Side-chain swaps in an antibody Fv designed against ribosomal protein bS6

The target was small ribosomal subunit protein bS6 from Spirochaetaceae.

Target sequence: MRTYEAACVFKAEEEKYQASREEVLKVLKELGAESIKEHDMAVRTLAYQIEGELQAHYLVFEFKMDPASAHQIEDRVKYFDDLLRILVTRQDD

Starting Fv, numbered sequentially along each chain: VH: EVQLVESGGGLVQPGGSLRLSCAASGFTLDIYDIHWVRQAPGKGLEWVAGIYVGSGFTYYADSVKGRFTISADTSKNTAYLQMNSLRAEDTAVYYCARDQGEYFSIFEYWGQGTLVTVSS VL: DIQMTQSPSSLSASVGDRVTITCRASQFDISGDAAWYQQKPGKAPKLLIYGASKLASGVPSRFSGSGSGTDFTLTISSLQPEDFATYYCQQSFFFRATFGQGTKVEIK

Computed backbone of the complex, before any changes:
Amino acid sequence: MRTYEAACVFKAEEEKYQASREEVLKVLKELGAESIKEHDMAVRTLAYQIEGELQAHYLVFEFKMDPASAHQIEDRVKYFDDLLRILVTRQDD
Amino acid sequence: EVQLVESGGGLVQPGGSLRLSCAASGFTLDIYDIHWVRQAPGKGLEWVAGIYVGSGFTYYADSVKGRFTISADTSKNTAYLQMNSLRAEDTAVYYCARDQGEYFSIFEYWGQGTLVTVSS
Amino acid sequence: DIQMTQSPSSLSASVGDRVTITCRASQFDISGDAAWYQQKPGKAPKLLIYGASKLASGVPSRFSGSGSGTDFTLTISSLQPEDFATYYCQQSFFFRATFGQGTKVEIK
């Protein structure tokens, strides 16, 4: 078990944000994430309009997970339409 | 008027510790990112660390991760940089900066800087 | 991490000259934003341009920014005596900031 951060960039519209946040959280739990913390980084302006979005809701999940499972996170969420970007990083190394 | 005032710089030996303070006025820290940016003598700018005070989330440059800790005390409207295991390459002027508020990590407001010298 | 490469590292120019400084990021990022800063000796940096092309408050209109993706440009249309300084580009990657190495603009 290692400590990870998943930095997520969601669509800013509140209903889409909440739904896609729940979808990512579900994937984290299915992959065995423990001690999940959420850091709400607020709505921010994007440097470019991407997929019609001028703003995005940034959120960081902090959790413990087995490294092999953590490697699967990005692939498991890559088709979520309301998740614009994700970056998973290991924090304890 | 937005102001940031750094303090706590000085001379320290390698392996030592130092805590920098960034006193904010003209705004409250609670919804802004506060950052530390350093500049070694005669060199360019290097971002060091940031905190989003609203969530308490902290983030660091690889060069200082594990040695430096950024924090904030909203009751004092002050951010801090705890620097441990200091090395000669940490010698720099350390600036406190607040982001622009619209985009991530765009530094509209800067303090005057405080000099940290790491030397035996 | 994103690497920022600034060009040139220094230049000499005269009052009234048009000056162009370029900056390249090693990778594109949707969450990134491009900014330009001016710094004079013994002073903190001053924000000039953010959002690639937006002029910061109180900055003269002779300063302009352009570019997108990985390539960005700062232009000074008619250099003034107070513009002799060092200029830094900067981009964020998620929450992290990365500065270019700086461009020193000197009097010819």

All structures and binding outcomes described here were computational predictions, and none was measured in the laboratory.

Variant 1. The predicted affinity conferred by heavy-chain Y52R trailed far behind that of the starting design. Y52, in CDR-H2, had rested against target M41. The arginine still reached M41 but brought a positive charge close to target R44. Repulsion may have added to the cost of losing the aromatic ring, and the swap was dropped.

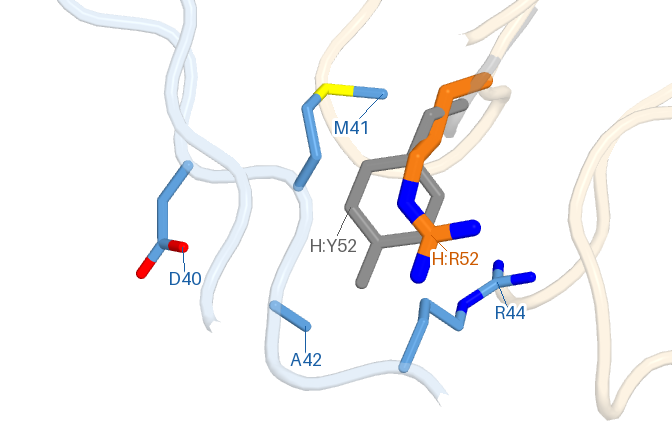
Heavy-chain Y52R near target M41 and R44, with the old side chain in gray, the new one in orange and target residues in blue. In every panel, a dashed line is a polar contact in that particular model; the text follows the consensus of the predictions, so the two can differ.

Variant 2. When heavy-chain D33Q + Y103T + F104M was modeled, the complex was destabilized. D33, in CDR-H1, had formed a salt bridge with target R44, which the neutral glutamine only grazed. In CDR-H3, Y103 had lain along target T45, L46 and A47, whereas threonine reached only T45. M104 kept the phenylalanine's contacts with target M41, R44 and Y58. The lost charge pair was a plausible cause, though it was not tested alone.

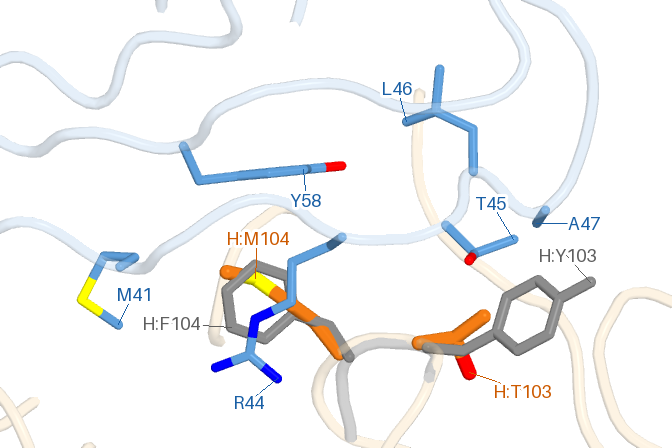
Heavy-chain F104M and Y103T with target M41, R44, T45, L46, A47 and Y58.

Variant 3. Predicted affinity following heavy-chain Y103P + light-chain I30V + F93Q turned out far lower. The variant could not be placed reliably on the target, so its contacts were unknown. Light-chain I30 in CDR-L1 had touched target I50 and R85, and F93 in CDR-L3 had touched target L87. Both lost nonpolar bulk while proline constrained the CDR-H3 backbone, and any of these changes could have contributed.

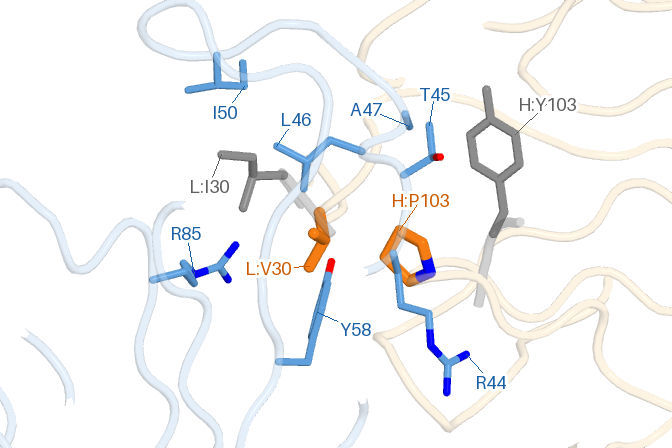
Heavy-chain Y103P and light-chain I30V, laid onto the earlier design's pose, near target T45, L46, A47, I50 and R85.

Variant 4. The predicted affinity conferred by light-chain D33N + F94W roughly equaled that of the starting design. In CDR-L3, tryptophan kept the contacts of F94 with target A7, V9, R85 and L87 and added I86. In CDR-L1, D33 had rested on target A47, but asparagine only brushed A47 and Y48. Elsewhere, light-chain R96 gained a salt bridge with target E5, while light-chain F95 left target M41. Gains and losses may have canceled, and neither swap was kept.

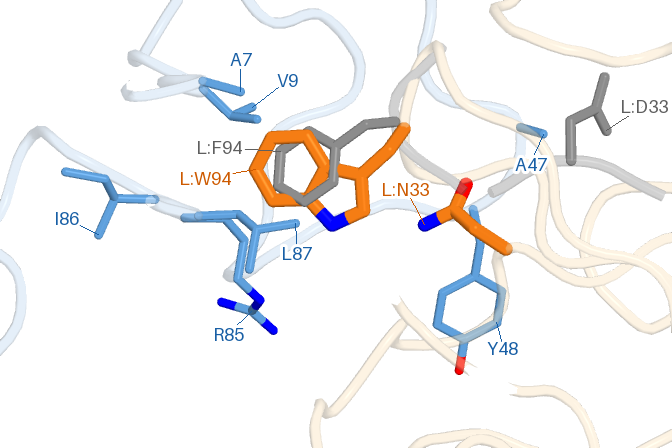
Light-chain F94W and D33N with target A7, V9, A47, Y48, R85, I86 and L87.

Variant 5. When heavy-chain D33E + light-chain F28V + F95L was modeled, the complex became less stable. Glutamate preserved the salt bridge with target R44, and light-chain position 28 made no lasting contact with either side chain. F95, in CDR-L3, had covered target A7, M41, Y58 and V60, but leucine retained only M41. Neighboring F94 picked up target M41 and Y58 and released L87. Poorer filling of this largely nonpolar strand surface was a likely, but unisolated, explanation.

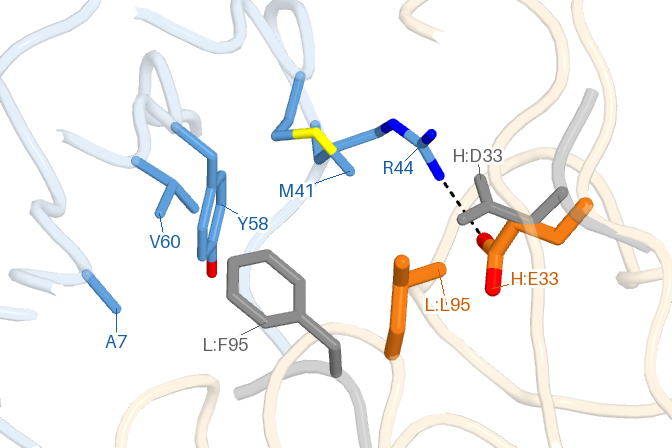
Light-chain F95L and heavy-chain D33E with target A7, M41, R44, Y58 and V60.

Variant 6. Predicted affinity following heavy-chain Y103H + light-chain F94H was essentially unchanged, although the Fv shifted on the target. H103 gave up target T45, lay along L46, A47 and Y48, and hydrogen-bonded to the backbone of the last two. The smaller, more polar H94 kept only target L87, and heavy-chain E102 lost its backbone hydrogen bond with target T45. The new loop contacts may have offset these losses. The starting design remained the best so far.

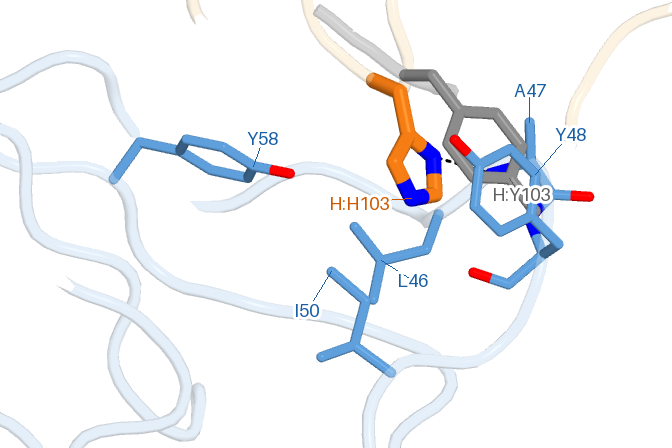
Heavy-chain Y103H, with the old binder laid onto the new pose, near target L46, A47 and Y48.

Variant 7. The predicted affinity conferred by light-chain D33E matched that of the starting design. Both acids rested against target A47 without forming a salt bridge. The extra methylene apparently found nothing further to engage, and the swap was not retained.

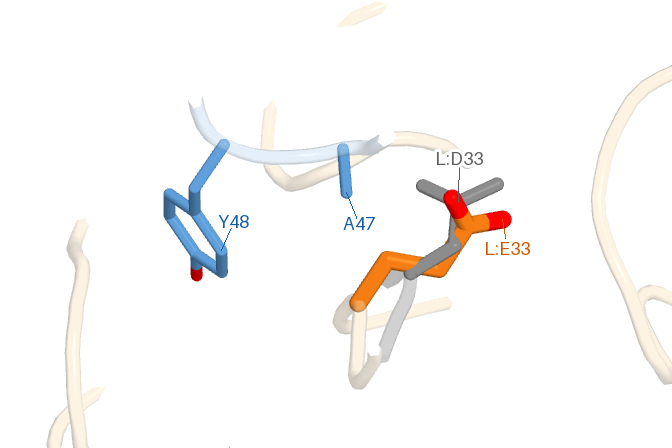
Light-chain D33E beside target A47 and Y48.

Variant 8. When light-chain F28L + F93I was modeled, the stability of the complex was little affected. Position 28 again had no persistent partner, and isoleucine only skimmed target L87, where F93 had rested. Light-chain F94 gained target Y58, and the backbone of light-chain G67 hydrogen-bonded to target Y48. The ring at position 93 thus seemed dispensable in this setting, but neither swap was kept.

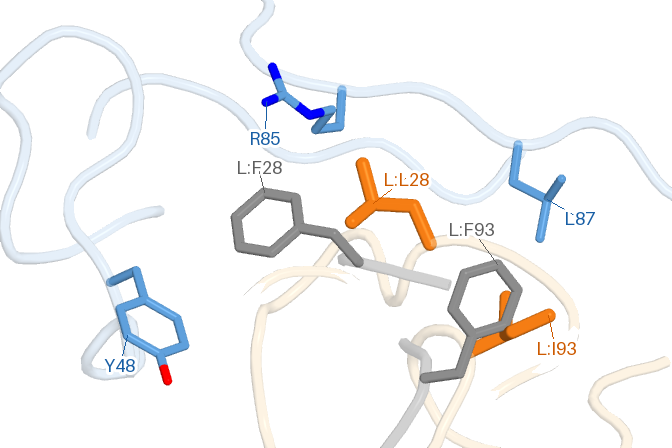
Light-chain F93I and F28L with target Y48, R85 and L87.

Variant 9. Predicted affinity following heavy-chain F57Y turned out higher. This CDR-H2 ring lay against target E5, H39, M41 and V60. Tyrosine preserved all of that packing and added a hydrogen bond to E5. Its hydroxyl probably suited a site where nonpolar surface bordered a carboxylate. This variant became the best design so far and the basis for further swaps.

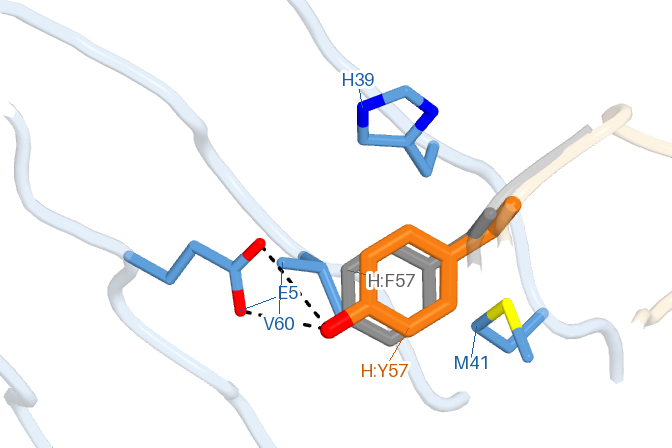
Heavy-chain F57Y with target E5, H39, M41 and V60.

Variant 10. The predicted affinity conferred by heavy-chain S55R + D99I + F104G fell far short of that of the best design so far, and no dependable binding geometry emerged. S55, in CDR-H2, had touched target H39 and was replaced by a long cation. In CDR-H3, isoleucine removed the acid that had paired with target R44, and glycine removed the ring lying against target M41, R44 and Y58. Their separate effects could not be resolved.

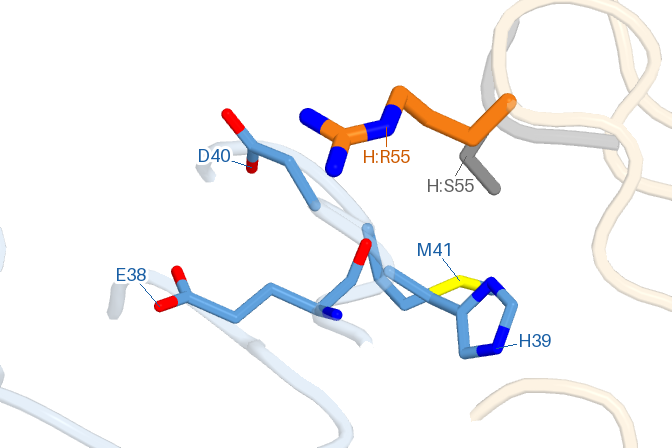
Heavy-chain S55R, laid onto the earlier design's pose, near target E38, H39, D40 and M41.

Variant 11. When heavy-chain Y103I was modeled, the complex was about as stable as before. Tyrosine had touched target T45 and A47 in this background, and isoleucine kept only T45. Heavy-chain D99 also lost its salt bridge with target R44. The contacts did not explain why these losses cost so little, but position 103 appeared not to need a ring. The swap was not adopted.

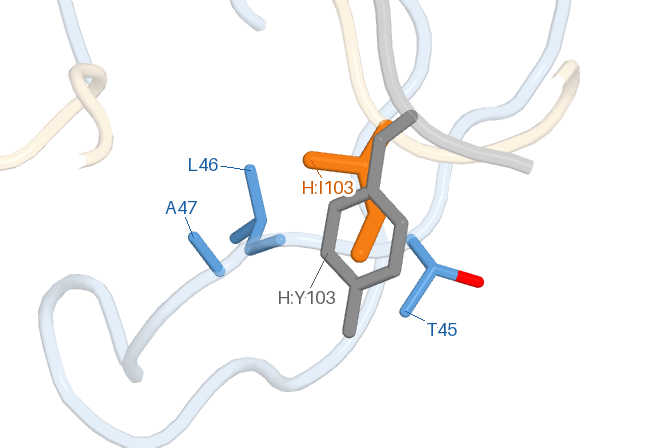
Heavy-chain Y103I beside target T45, L46 and A47.

Variant 12. Predicted affinity following heavy-chain Y52L turned out much lower. Leucine still touched target M41, and the only contact lost was a hydrogen bond from heavy-chain E102 to target T45, which seemed too little to account for the drop. Because a neutral residue fared as poorly as arginine had, charge could not be the whole explanation at position 52. The tyrosine's shape probably mattered, perhaps by supporting neighboring loops.

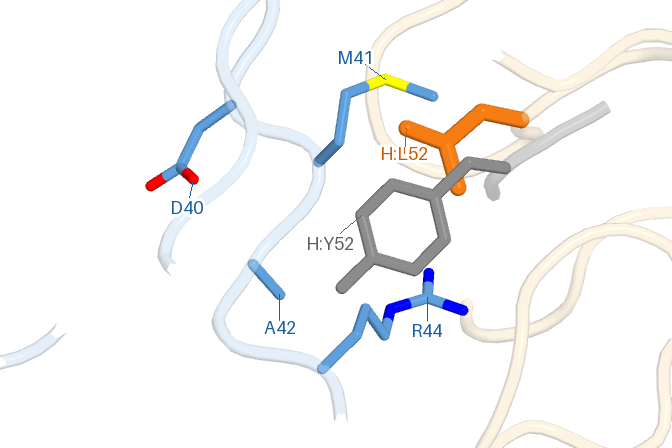
Heavy-chain Y52L with target D40, M41, A42 and R44.

Variant 13. The predicted affinity conferred by heavy-chain F104N was on a par with that of the best design so far. Asparagine exchanged the ring's packing against target M41, R44 and Y58 for a hydrogen bond to R44, while heavy-chain D99 lost its salt bridge to that arginine. A polar contact apparently could substitute here, but it offered no advantage and F104 was retained.

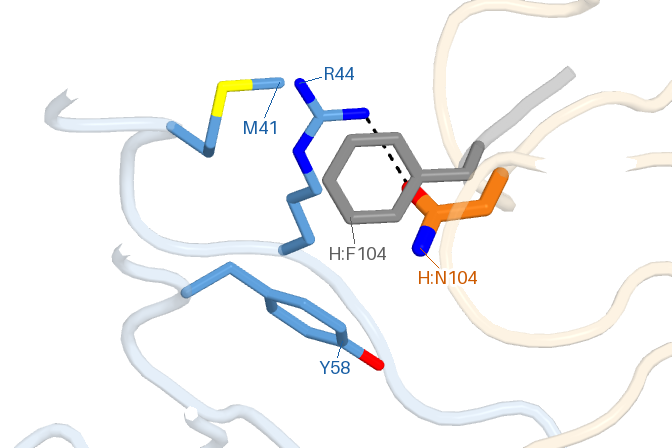
Heavy-chain F104N with target M41, R44 and Y58.

Variant 14. When light-chain S31L + G32A was modeled, the complex was stabilized. In CDR-L1, S31 had touched target Y58, whereas leucine reached target V9, I50 and R85. Position 32 only grazed target A47 and Y48 before and after, and light-chain I30 traded target R85 for Y48. Burial of leucine against nonpolar side chains was the likelier source of the gain, although alanine might also have stiffened the loop. Both swaps were carried forward.

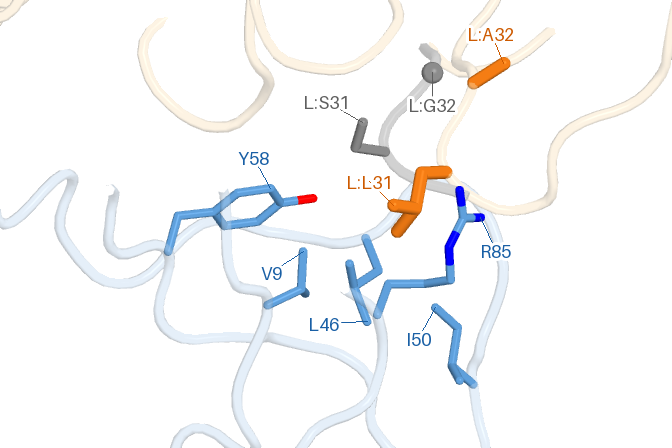
Light-chain S31L and G32A with target V9, L46, I50, Y58 and R85.

Variant 15. Predicted affinity following heavy-chain Y52L + Y57F + light-chain D29F was far lower, and the variant had no reliable placement on the target. Y57F removed the hydroxyl that bonded to target E5, and D29F removed a CDR-L1 acid that formed a salt bridge with target R85 in the best design so far. Y52L, beside target M41, had already been very costly alone, so the result said little about the other swaps.

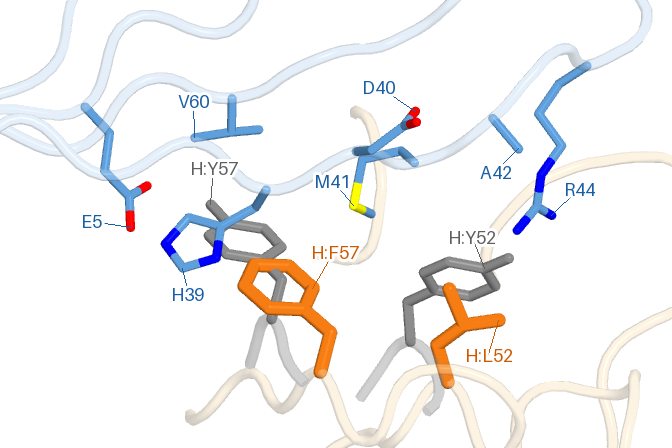
Heavy-chain Y57F and Y52L with target E5, H39, M41, R44 and V60.

Variant 16. The predicted affinity conferred by heavy-chain D99E + E102D + light-chain D33N exceeded that of the best design so far. E99 maintained the salt bridge with target R44. The shorter D102 kept the glutamate's hydrogen bonds to target T45, added another to the T45 backbone and came to rest against R44. Light-chain N33 touched target A47 as the aspartate had. Elsewhere, light-chain F95 gained target A7 and heavy-chain S55 left target H39. A closer fit of CDR-H3 to this strand was a reasonable inference, though no swap was isolated. All three were kept.

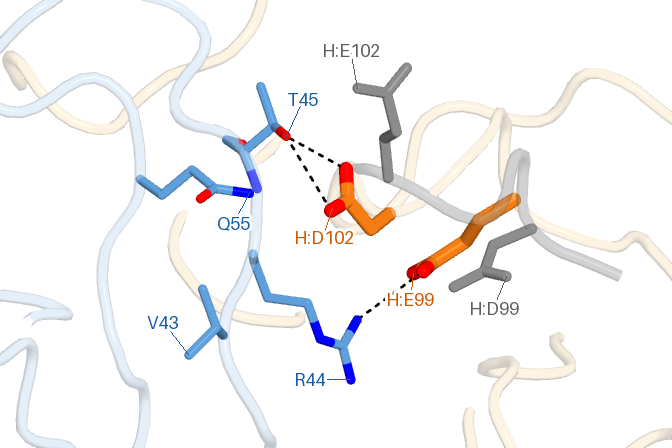
Heavy-chain E102D and D99E with target V43, R44, T45 and Q55.

Variant 17. When light-chain L31W was modeled, the stability of the complex hardly changed. Tryptophan retained the leucine's contacts with target V9, I50 and R85 and extended to L46 and L84. Heavy-chain K65, in the framework, lost a hydrogen bond to the backbone of target Q91. The site accepted a larger side chain, but leucine apparently filled it well enough and was retained.

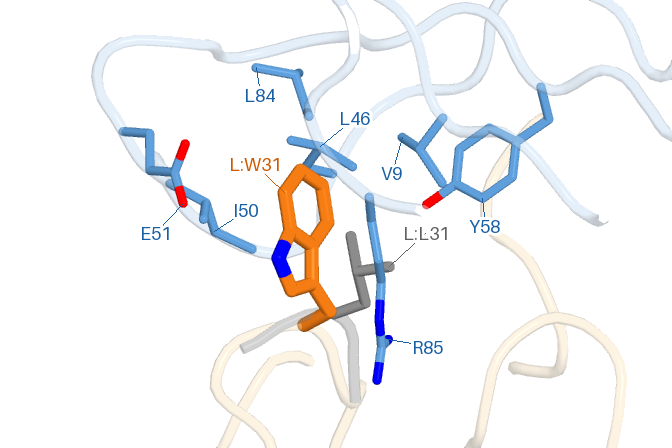
Light-chain L31W with target V9, L46, I50, L84 and R85.

Variant 18. Predicted affinity following heavy-chain D102E + F104R turned out about the same. Glutamate gave up the aspartate's contact with target R44 and its extra hydrogen bond to the T45 backbone. R104 lay against target M41 and Y58 and hydrogen-bonded to the M41 backbone, but its charge sat near R44, which lost its salt bridge with heavy-chain E99. New bonds, including one from the heavy-chain I31 backbone to target R44, may have compensated. Neither swap was adopted.

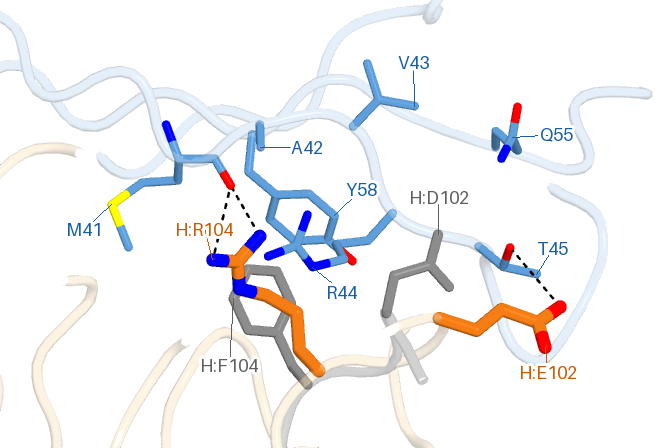
Heavy-chain F104R and D102E with target M41, R44, T45 and Y58.

The best design overall was variant 16, carrying heavy-chain F57Y + D99E + E102D and light-chain S31L + G32A + D33N. It had a confidently modeled interface and was predicted to bind far better than the starting design.

Final sequence: VH: EVQLVESGGGLVQPGGSLRLSCAASGFTLDIYDIHWVRQAPGKGLEWVAGIYVGSGYTYYADSVKGRFTISADTSKNTAYLQMNSLRAEDTAVYYCAREQGDYFSIFEYWGQGTLVTVSS VL: DIQMTQSPSSLSASVGDRVTITCRASQFDILANAAWYQQKPGKAPKLLIYGASKLASGVPSRFSGSGSGTDFTLTISSLQPEDFATYYCQQSFFFRATFGQGTKVEIK

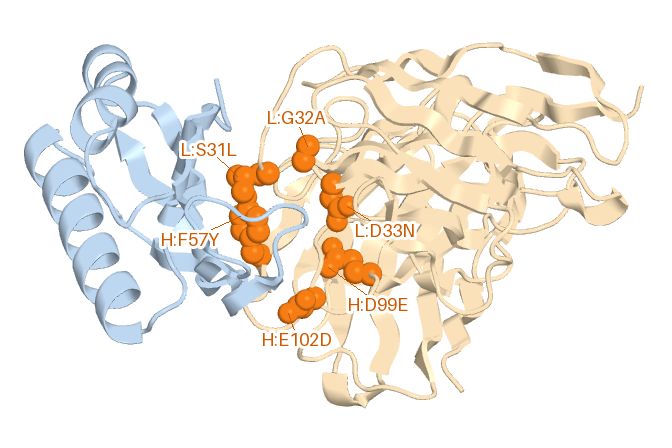
The whole final complex, with the target in pale blue, the binder in pale orange and side chains that differ from the start as orange spheres.

The predictions favored tyrosines at heavy-chain 52, against target M41 and R44, and at heavy-chain 57, where a ring could cover target M41 and V60 while bonding to E5. Around target R44 and T45, the preferred design had acids at heavy-chain 33 and 99 and a short hydrogen-bonding aspartate at 102. The salt bridge from position 99 was sometimes lost without penalty, whereas both variants that altered heavy-chain D33 fared worse, albeit alongside other swaps.

On the light chain, the predictions favored leucine at 31 against target V9 and I50, introduced together with alanine at 32. The best design also kept an acid at 29 facing target R85 and phenylalanines at 94 and 95 over target A7, V9, M41, Y58, V60 and L87. Enlarging position 31 or 94 to tryptophan brought no evident gain, and light-chain 33 and heavy-chain 103 and 104 tolerated varied side chains.

The clearest change to avoid was replacing heavy-chain Y52, whether with a cationic or an aliphatic residue. With less certainty, because the swaps came in groups, the predictions also argued against shrinking light-chain F95, placing proline at heavy-chain 103 or glycine at 104, and stripping several contacting side chains at once.